Q: The target is the ribonuclease P protein component from a Rickettsiales bacterium, and the binder is a 67-residue minibinder.
Target sequence: MMIGHFATLKKRQNFLDIRRNGFSINCNKLVFNIKKNCSESGILKYGITVSKKIGNAVKRNYIKRLIRAVILSNKKNLPIGYSIEIISKKNFKPQYKEFQNDFDFFKKKLVNRKWKVKT
Starting binder sequence: DSAERAAQIFERVEQFYEENGAPLGLSDDDIDAILEAMYEALDRNGPSLDIDEALDEVVARVLAAKQ

In silico complex, binder last:
């Protein structure tokens, strides 16, 4: 099956790898843990983490849908070639605009940083 | 602008899900498919997209696919 510009991270090991071997961009309401792909450079791999401390299942699912909506609405402008974990911070009233602003900030920081591999 | 329209789509689909999800037996995967189709429609049609009309068409398509 042909995969589009993005795919969902499936295993906890992938999230741990990103946390250990990548870097973080801390935004207003979200944190992005980022690692450059070793292969499959034409896609974005992403996963969403919303801790149980953030709220009940309804709130957590709402936040996840909101983050997915930002990804979907920006699919032509995704930072392909990376694996990212998107972590929600505490947010009493999550809003689309806040997450879109954080995603824009994340993309700007990623482009300006130029990925560097630490030895 | 484009970001404001994208937010309006999310809010409209969430309102639809809250009102109709259980009666129609819609899963989270169904709502994700509706969102994706709505954002594709925005991309094709630009900021003049009629969100309510597009949602009716997308929902009809998703429900038909479940049969």
């Amino acid at each position: 099956m042909m995969i589009g510009h993005f795919a969902t991270l499936k295993k906890r090991q992938n999230f741990l790898d990103i946390r250990r071997n990548g870097f973080s961009i801390n935004c207003n309401k979200l944190v992005f843990n980022i690692k450059k792909n070793c292969s499959e450079s034409g896609i974005l791999k992403y996963g969403i983490t919303v801790s149980k401390k953030i709220g009940n299942a309804v709130k957590r699912n709402y936040i996840k849908r909101l983050i997915r909506a930002v990804i979907l609405s920006n699919k032509k402008n995704l930072p392909i070639g990376y694996s990212i974990e998107i972590i929600s911070k505490k947010n009493f009233k999550p809003q689309y605009k806040e997450f879109q602003n954080d995603f824009d900030f994340f993309k700007k920081k990623l482009v300006n940083r130029k990925w560097k591999v630490k030895t | 602008d484009s970001a404001e329209r994208a937010a309006q789509i999310f809010e409209r689909v969430e309102q639809f899900y809250e009102e109709n999800g259980a009666p129609l037996g819609l899963s989270d995967d169904d709502i994700d498919a509706i969102l994706e189709a709505m954002y594709e429609a925005l991309d094709r049609n630009g900021p003049s997209l009629d969100i309510d009309e597009a949602l009716d068409e997308v929902v009809a398509r998703v429900l038909a696919a479940k049969q």
Every structure and binding effect discussed here comes from computation; none has been measured in a laboratory. The starting binder is the first parent. Take A6→M + D32→G, one mutation in helix 1 and one in helix 2. Is that variant predicted to be a poorer binder than the parent?

A: Yes, a much poorer one by prediction, so the parent stays. In the parent, the binder's A6 packs on the target's Y96, while its D32 packs on the target's R68 and forms a salt bridge with it. The variant has no confidently predicted placement on the target, so its new contacts can't be read. Glycine has no charge to offer R68, which may be part of the problem, but the two mutations aren't separated.

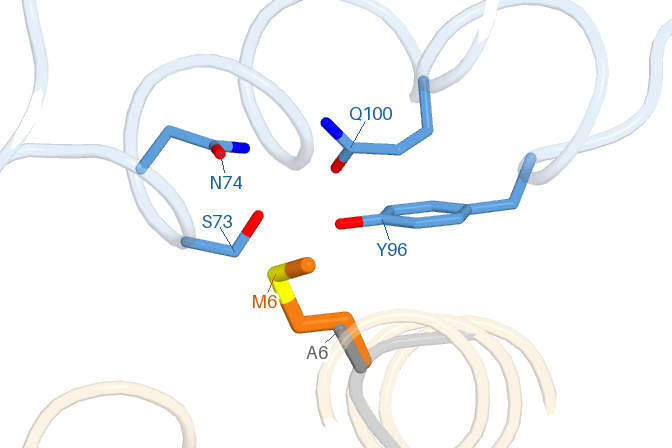
Close-up of A6→M, the variant laid onto the earlier design's pose, with the old side chain gray, the new one orange and the target's S73, N74, Y96 and Q100 blue. These views use one predicted model apiece and draw its polar contacts as dashes; the text follows the consensus of the predictions, so the two can differ.

Q: Next, D32→Y + E40→K, both in helix 2. What's the predicted binding verdict?

A: Unfavorable: much weaker predicted binding, and the parent is kept. Both original residues are acids facing bases, D32 with the target's R68 and E40 with the target's K75. The mutations remove one negative charge and reverse the other, which probably costs attraction on such a basic surface. The model can't settle on a pose for this design, so how each mutation contributes stays open.

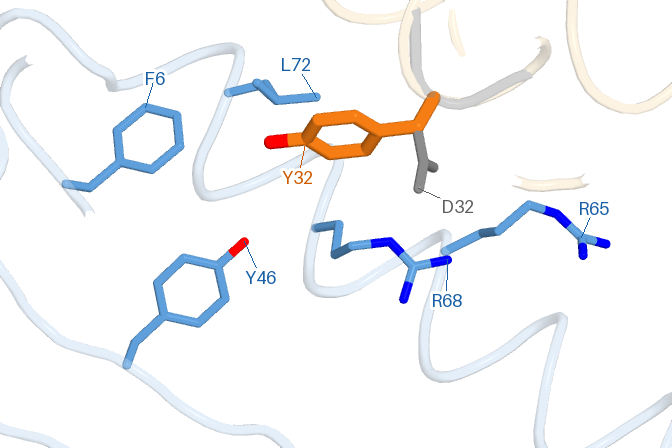
Close-up of D32→Y, the variant laid onto the earlier design's pose, with the target's F6, Y46, R65, R68 and L72.

Q: Now a single mutation in helix 1, F10→V. Does it leave the predicted affinity intact?

A: No, the predicted affinity drops sharply, and F10 stays in the parent. This phenylalanine touches five target residues: Y62, R65, L66, A69 and Y96. Valine is also hydrophobic, but it is smaller and has no aromatic ring, so it probably can't fill the same space. The variant's placement is too uncertain to show which contacts survive.

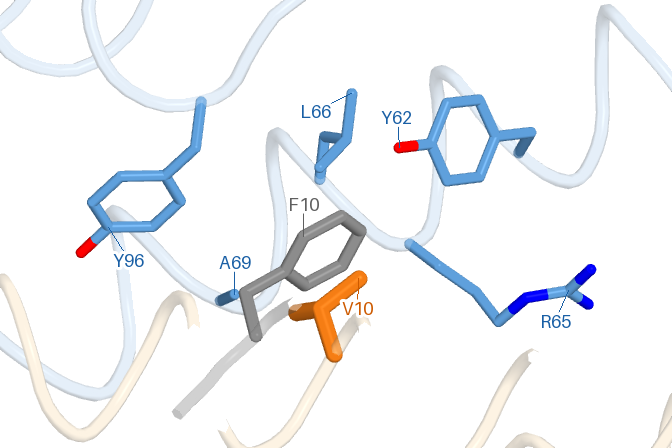
Close-up of F10→V, with the target's Y62, R65, L66, A69 and Y96.

Q: Back to helix 2 for E36→F + E40→K. If this design were made, would it be expected to lose grip on the target?

A: Yes, its grip is predicted to loosen, by a clear margin, and the parent is unchanged. F36 still packs on the target's L72, as E36 did. At position 40, though, the salt bridge with the target's K75 is gone, and K40 makes only slight contact there. Two positive charges facing each other would be expected to repel. New contacts from the binder's D28 to the target's N61 and from I31 to the target's R65 don't make up the loss. The share due to E36→F can't be told from this pair.

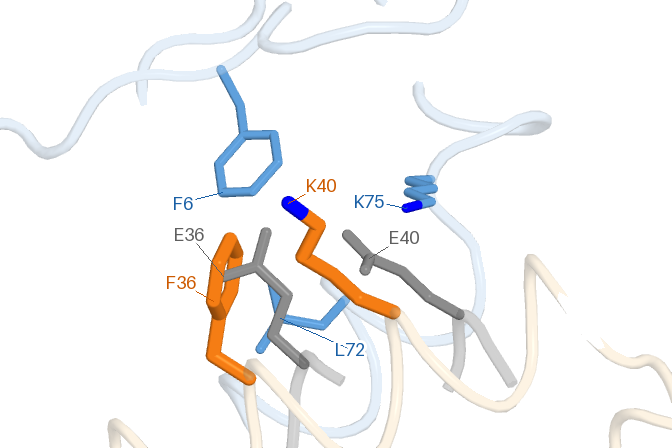
Close-up of E36→F + E40→K, with the target's F6, L72 and K75.

Q: What about two neighbors in helix 1, A6→Q + A7→G? Is predicted binding unchanged?

A: No, predicted binding goes up clearly, and this design becomes the new parent, carrying Q6 and G7. Both alanines packed on the target's Y96. Q6 still does, and it adds a hydrogen bond to Y96 and contact with the target's S73. G7 has little contact left. Elsewhere, the binder's E36 gains a salt bridge with the target's K75, while F10 no longer packs on Y96. Glutamine's polar side chain seems to suit this spot, but the gain belongs to the pair until something separates them.

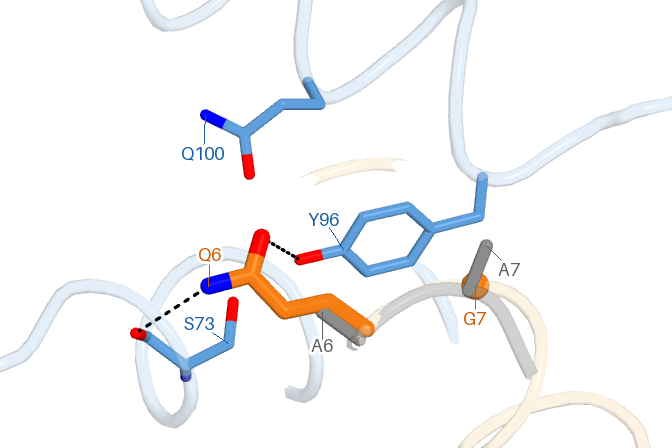
Close-up of A6→Q + A7→G, with the target's S73, Y96 and Q100.

Q: Then Q6→G, keeping G7, tests position 6 alone. Is it predicted to be a poorer binder than the new parent?

A: No, an equivalent one by prediction, so the parent keeps Q6. The glycine loses the hydrogen bond to the target's Y96 and nearly all contact with Y96 and S73. The salt bridge between the binder's E36 and the target's K75 goes too. In exchange, F10 packs on Y96 again, D28 hydrogen-bonds to the target's N61, and L35 packs on the target's R65. These gains may offset the losses. Q6's own contacts therefore look useful but not essential.

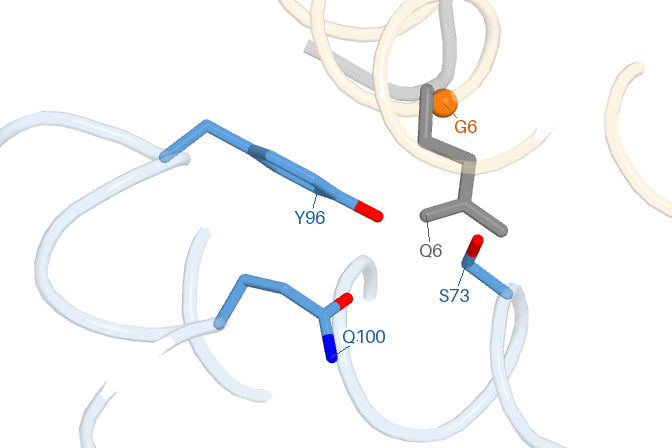
Close-up of Q6→G, with the target's S73, Y96 and Q100.

Q: In helix 2, Y39→M swaps an aromatic side chain for a flexible hydrophobic one. What's the predicted verdict?

A: Unfavorable: binding is predicted to be far weaker, and Y39 stays. The tyrosine packs on the target's A69, L72 and S73. The methionine leaves all three and packs on the target's Y96 instead. Being hydrophobic is apparently not enough here; the broad aromatic ring may be what holds that patch.

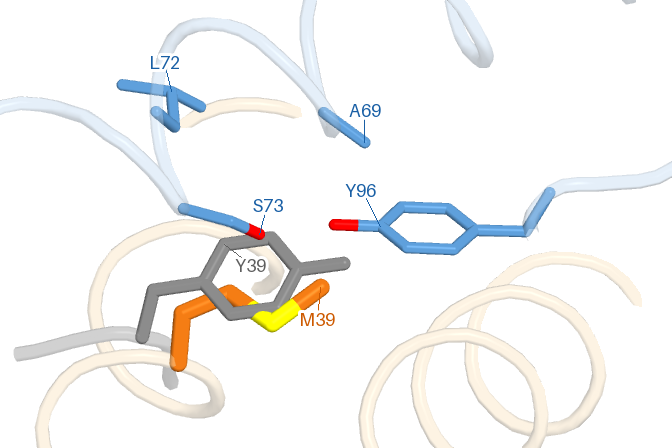
Close-up of Y39→M, with the target's A69, L72, S73 and Y96.

Q: Consider Q6→T + F10→Y, both in helix 1. Does the pair leave predicted affinity intact?

A: No, affinity is predicted to fall a long way, and neither mutation is carried forward. In the parent, Q6 contacts the target's S73 and Y96, and F10 packs on the target's Y62, R65, L66 and A69. Threonine is shorter than glutamine, and tyrosine adds a polar hydroxyl to a ring in a largely packed position. Either could hurt, but no reliable pose emerges to say which does.

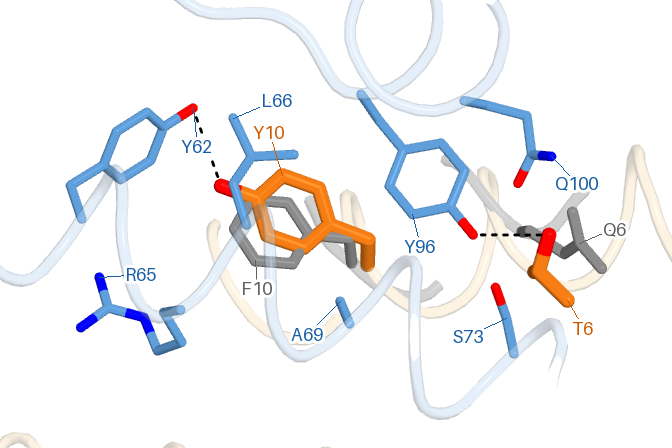
Close-up of Q6→T + F10→Y, with the target's Y62, R65, L66, A69, S73, Y96 and Q100.

Q: F10→Y again, now with E14→I one turn further along helix 1. Would this design be expected to lose its grip?

A: Yes, its grip is predicted to loosen greatly, so the parent stands. E14 packs on the target's Y62 and R65 and forms a salt bridge with R65. Isoleucine can't form that bridge, which is a likely cost. F10→Y has now appeared in two failing pairs, which makes it suspect, but it still hasn't been tested alone. The binding pose is again uncertain.

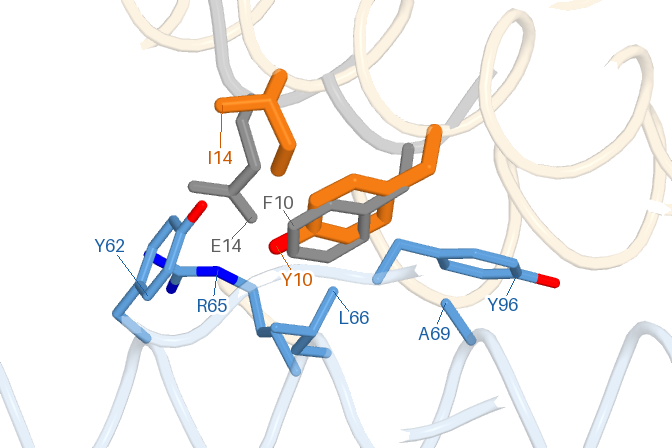
Close-up of F10→Y + E14→I, with the target's Y62, R65, L66, A69 and Y96.

Q: And F10→M + D32→R, one mutation in each helix? Is predicted binding unchanged?

A: No, it goes down, and by a lot; the parent keeps F10 and D32. Methionine is hydrophobic but not aromatic. Arginine puts a positive charge where D32 had paired with the target's R68, so repulsion is a reasonable suspicion. With no trustworthy pose for the variant, the damage can't be divided between them.

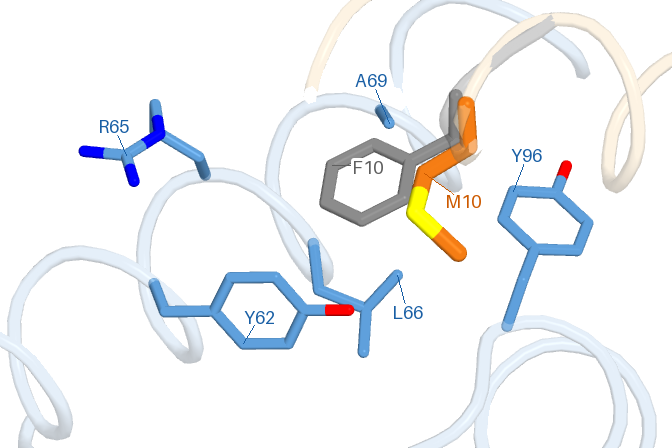
Close-up of F10→M, the variant laid onto the earlier design's pose, with the target's Y62, R65, L66, A69 and Y96.

Q: Two adjacent helix 2 residues next: Y39→E + E40→M. Is this a poorer binder by prediction?

A: Yes, far poorer, and the parent is kept. E39 holds on to the target's L72 but loses A69 and S73. M40 has no lasting contact, so the salt bridge with the target's K75 disappears, and the binder's E36 loses its own bridge to K75. F10, D28 and I31 pick up contacts with the target's Y96, N61 and R65, evidently too little to compensate. A charged side chain is probably a poor substitute for the aromatic ring at 39, though the pair doesn't prove it.

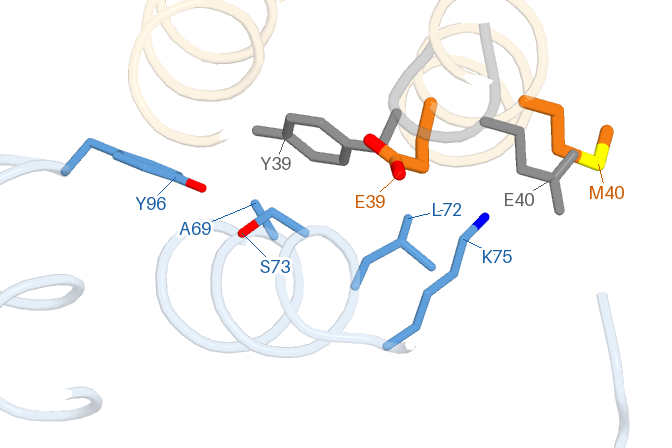
Close-up of Y39→E + E40→M, with the target's A69, L72, S73, K75 and Y96.

Q: Y17→R, near the end of helix 1, places a positive charge by the target's R65. What's the predicted verdict?

A: Favorable: clearly stronger predicted binding. This is the new parent, with Q6, G7 and R17. It's a surprising result, because R17 sits close to the like-charged R65, though it still packs on it as Y17 did. Other contacts appear at the same time: the binder's E11 hydrogen-bonds to the target's Y62, and L35 packs on the target's A69 and L72. Those may account for the gain; R17's own contact doesn't obviously do so.

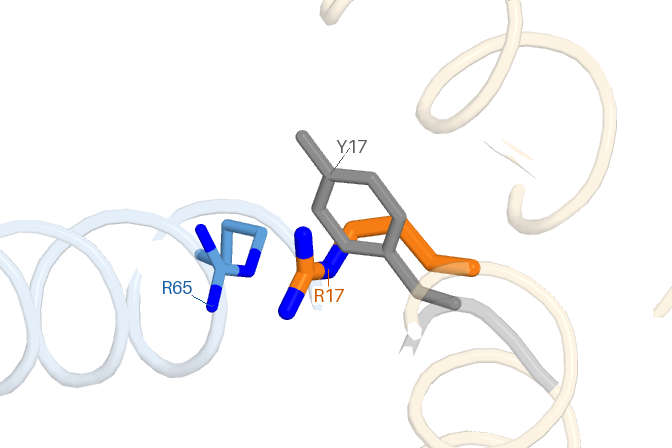
Close-up of Y17→R, with the target's R65.

Q: S27→T is a small change in the loop before helix 2. Does it leave predicted affinity intact?

A: Yes, affinity is predicted to be intact, and the parent keeps S27. Neither serine nor threonine has a steady contact with the target. Both are small and carry a hydroxyl, so a neutral result is unsurprising.

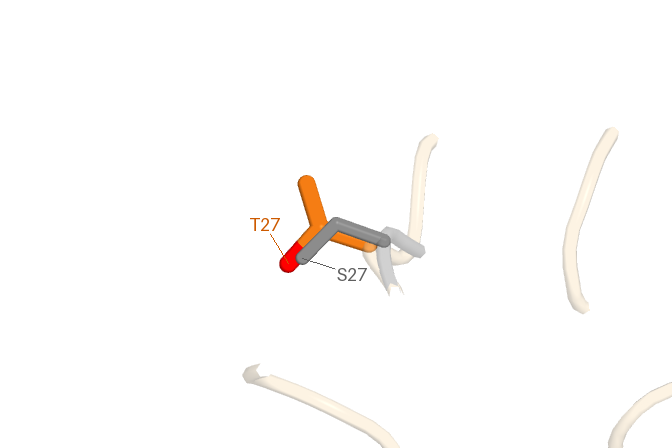
Close-up of S27→T, where no target residue is close enough to be drawn.

Q: Right beside it, D28→A at the start of helix 2. Would this variant be expected to lose grip?

A: Yes, its grip is predicted to loosen severely, so D28 stays. The contacts don't explain why. D28 had a salt bridge with the target's R65 in the starting design, but in the current parent it has no steady contact with the target. The variant has no dependable pose to examine either. The mutation does remove a negative charge, but how that matters is unresolved.

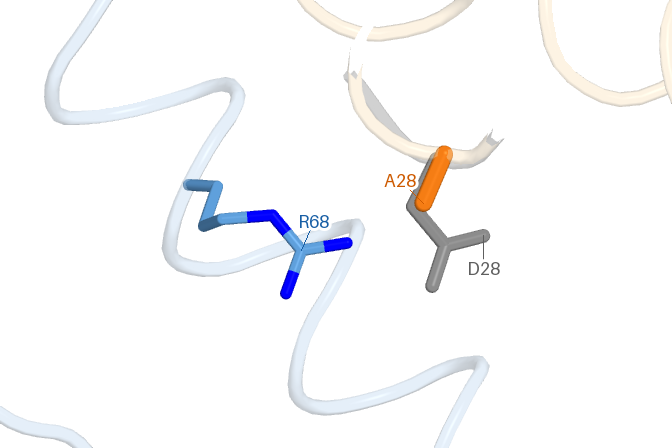
Close-up of D28→A, the variant laid onto the earlier design's pose, with the target's R68.

Q: Now that the parent has R17, what about Y39→M once more? Is predicted binding unchanged?

A: No, it goes down, clearly though less drastically than in the earlier parent. Y39 is retained. The methionine keeps contact with the target's S73 and adds Y96, but gives up A69 and L72. Two parents now agree that methionine is a weaker choice here, consistent with a need for an aromatic ring.

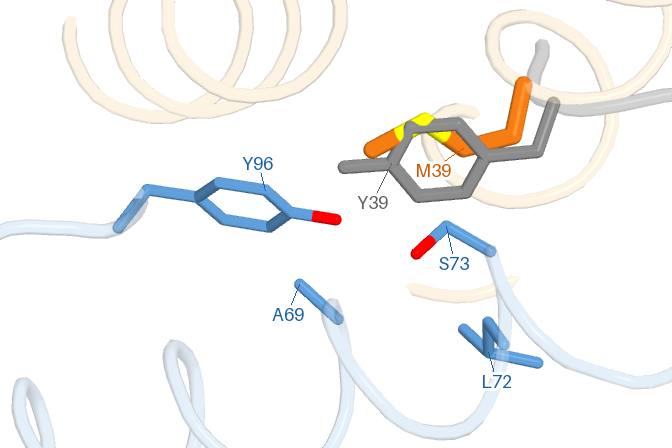
Close-up of Y39→M in the parent with R17, with the target's A69, L72, S73 and Y96.

Q: Y39→F keeps the ring and drops the hydroxyl. It comes with D50→E, in a loop. Is the pair a poorer binder by prediction?

A: No, an equivalent one, so the parent remains as it was. F39 packs on the same target residues as Y39: A69, L72 and S73. Position 50 has no steady target contact with either acid. The tyrosine's hydroxyl therefore seems dispensable, unless D50→E hides a small effect.

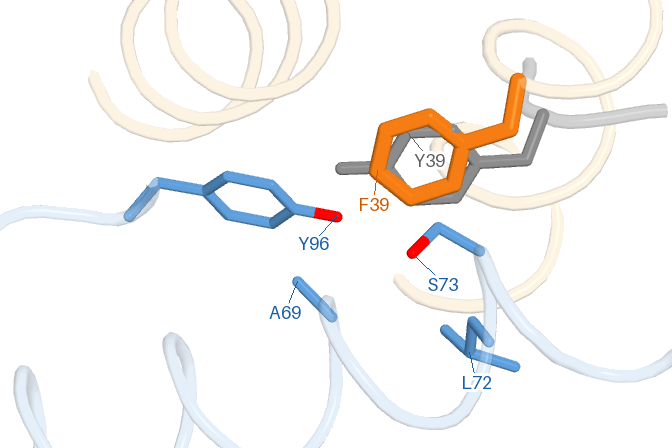
Close-up of Y39→F, with the target's A69, L72, S73 and Y96.

Q: A larger ring, then: R17→L + Y39→W. What's the predicted verdict?

A: Unfavorable: plainly weaker predicted binding, and neither mutation is adopted. W39 keeps the tyrosine's three contacts and adds the target's Y96, so position 39 looks well packed. L17, however, has no steady contact with the target. The binder's Q6 also loses S73, and L35 loses A69. Losing R17 may be the main cost, but tryptophan's size could contribute as well.

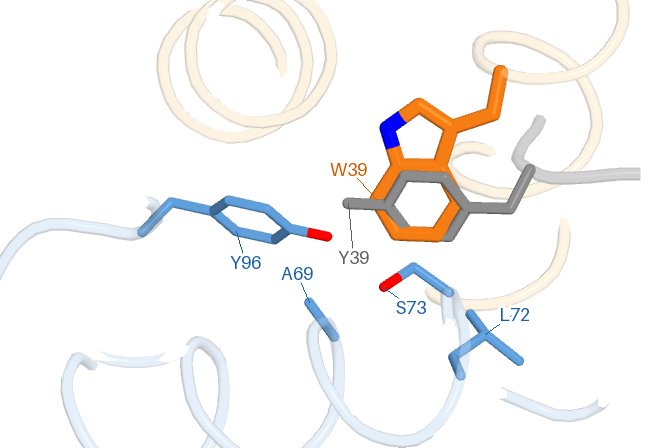
Close-up of Y39→W, with the target's A69, L72, S73 and Y96.

Q: Position 6 again, alone: Q6→I. Does it leave predicted affinity intact?

A: No, affinity is predicted to drop steeply, and Q6 stays. The whole pose shifts. I6 packs on the target's A69, L72 and S73 rather than hydrogen-bonding to Y96. Meanwhile, the binder loses E11's hydrogen bond to Y62, R17's packing on R65 and D32's salt bridge with R68. A hydrophobic side chain here seems to be drawn to the greasy patch, at the expense of the rest of the interface.

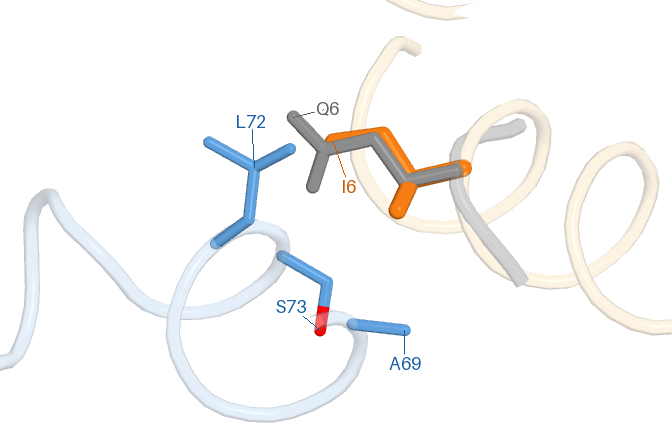
Close-up of Q6→I, the old binder laid onto the new pose, with the target's A69, L72 and S73.

Q: And F10→Q, a polar side chain at the helix 1 position that packs so widely? Would it be expected to lose grip?

A: Yes, its grip is predicted to loosen dramatically, and F10 stays. Glutamine is polar and has no ring, so it is a poor match for packing against the target's Y62, R65, L66 and A69. The model finds no confident placement for this variant.

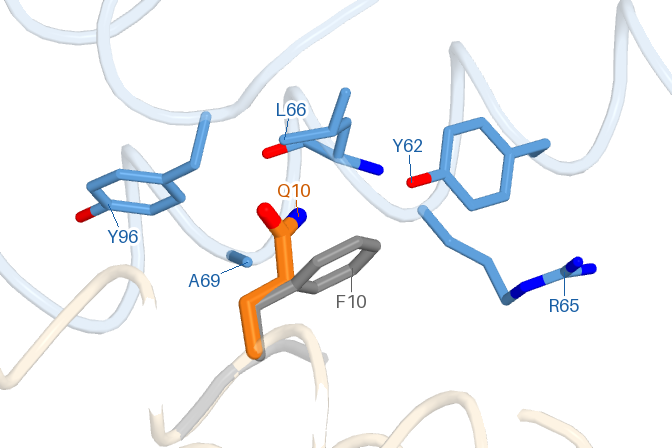
Close-up of F10→Q, the variant laid onto the earlier design's pose, with the target's Y62, R65, L66, A69 and Y96.

Q: Which design is best overall, then?

A: The parent carrying A6→Q, A7→G and Y17→R, predicted to bind far better than the starting design, with a confidently predicted interface.
Best design sequence: DSAERQGQIFERVEQFREENGAPLGLSDDDIDAILEAMYEALDRNGPSLDIDEALDEVVARVLAAKQ

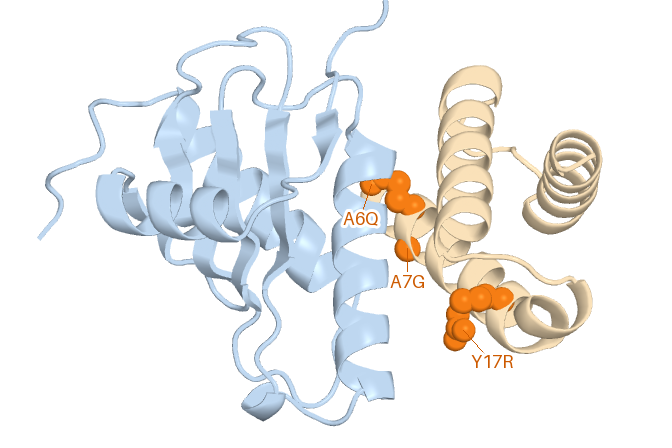
The whole final complex, with the target pale blue, the binder pale orange and the side chains that differ from the start as orange spheres.

Q: What does this target want from a binder?

A: The predictions favor two aromatic anchors surrounded by acids. At position 10, keep phenylalanine: valine and glutamine each fail alone, while methionine and tyrosine fail only in company. At 39, keep an aromatic ring. Tyrosine and phenylalanine look interchangeable, methionine is worse in both parents, and tryptophan remains unclear.

The target's basic residues favor acids opposite them: E14 for R65, D32 for R68, and E36 and E40 for K75. Replacing these acids, especially with lysine or arginine, accompanies weaker predicted binding every time, but always in pairs, so no single acid's worth is settled. D43 also bridges to the target's K76 in the best design, though it is never varied. D28 is worth keeping even without a clear reason.

Charge matching isn't the whole story, since arginine beats tyrosine at 17 despite sitting near R65. At position 6, glutamine and glycine serve equally well, while isoleucine should be avoided. The benefit of G7 is never isolated. Above all, the predictions favor protecting the two anchors and the acidic character around them before adjusting anything else.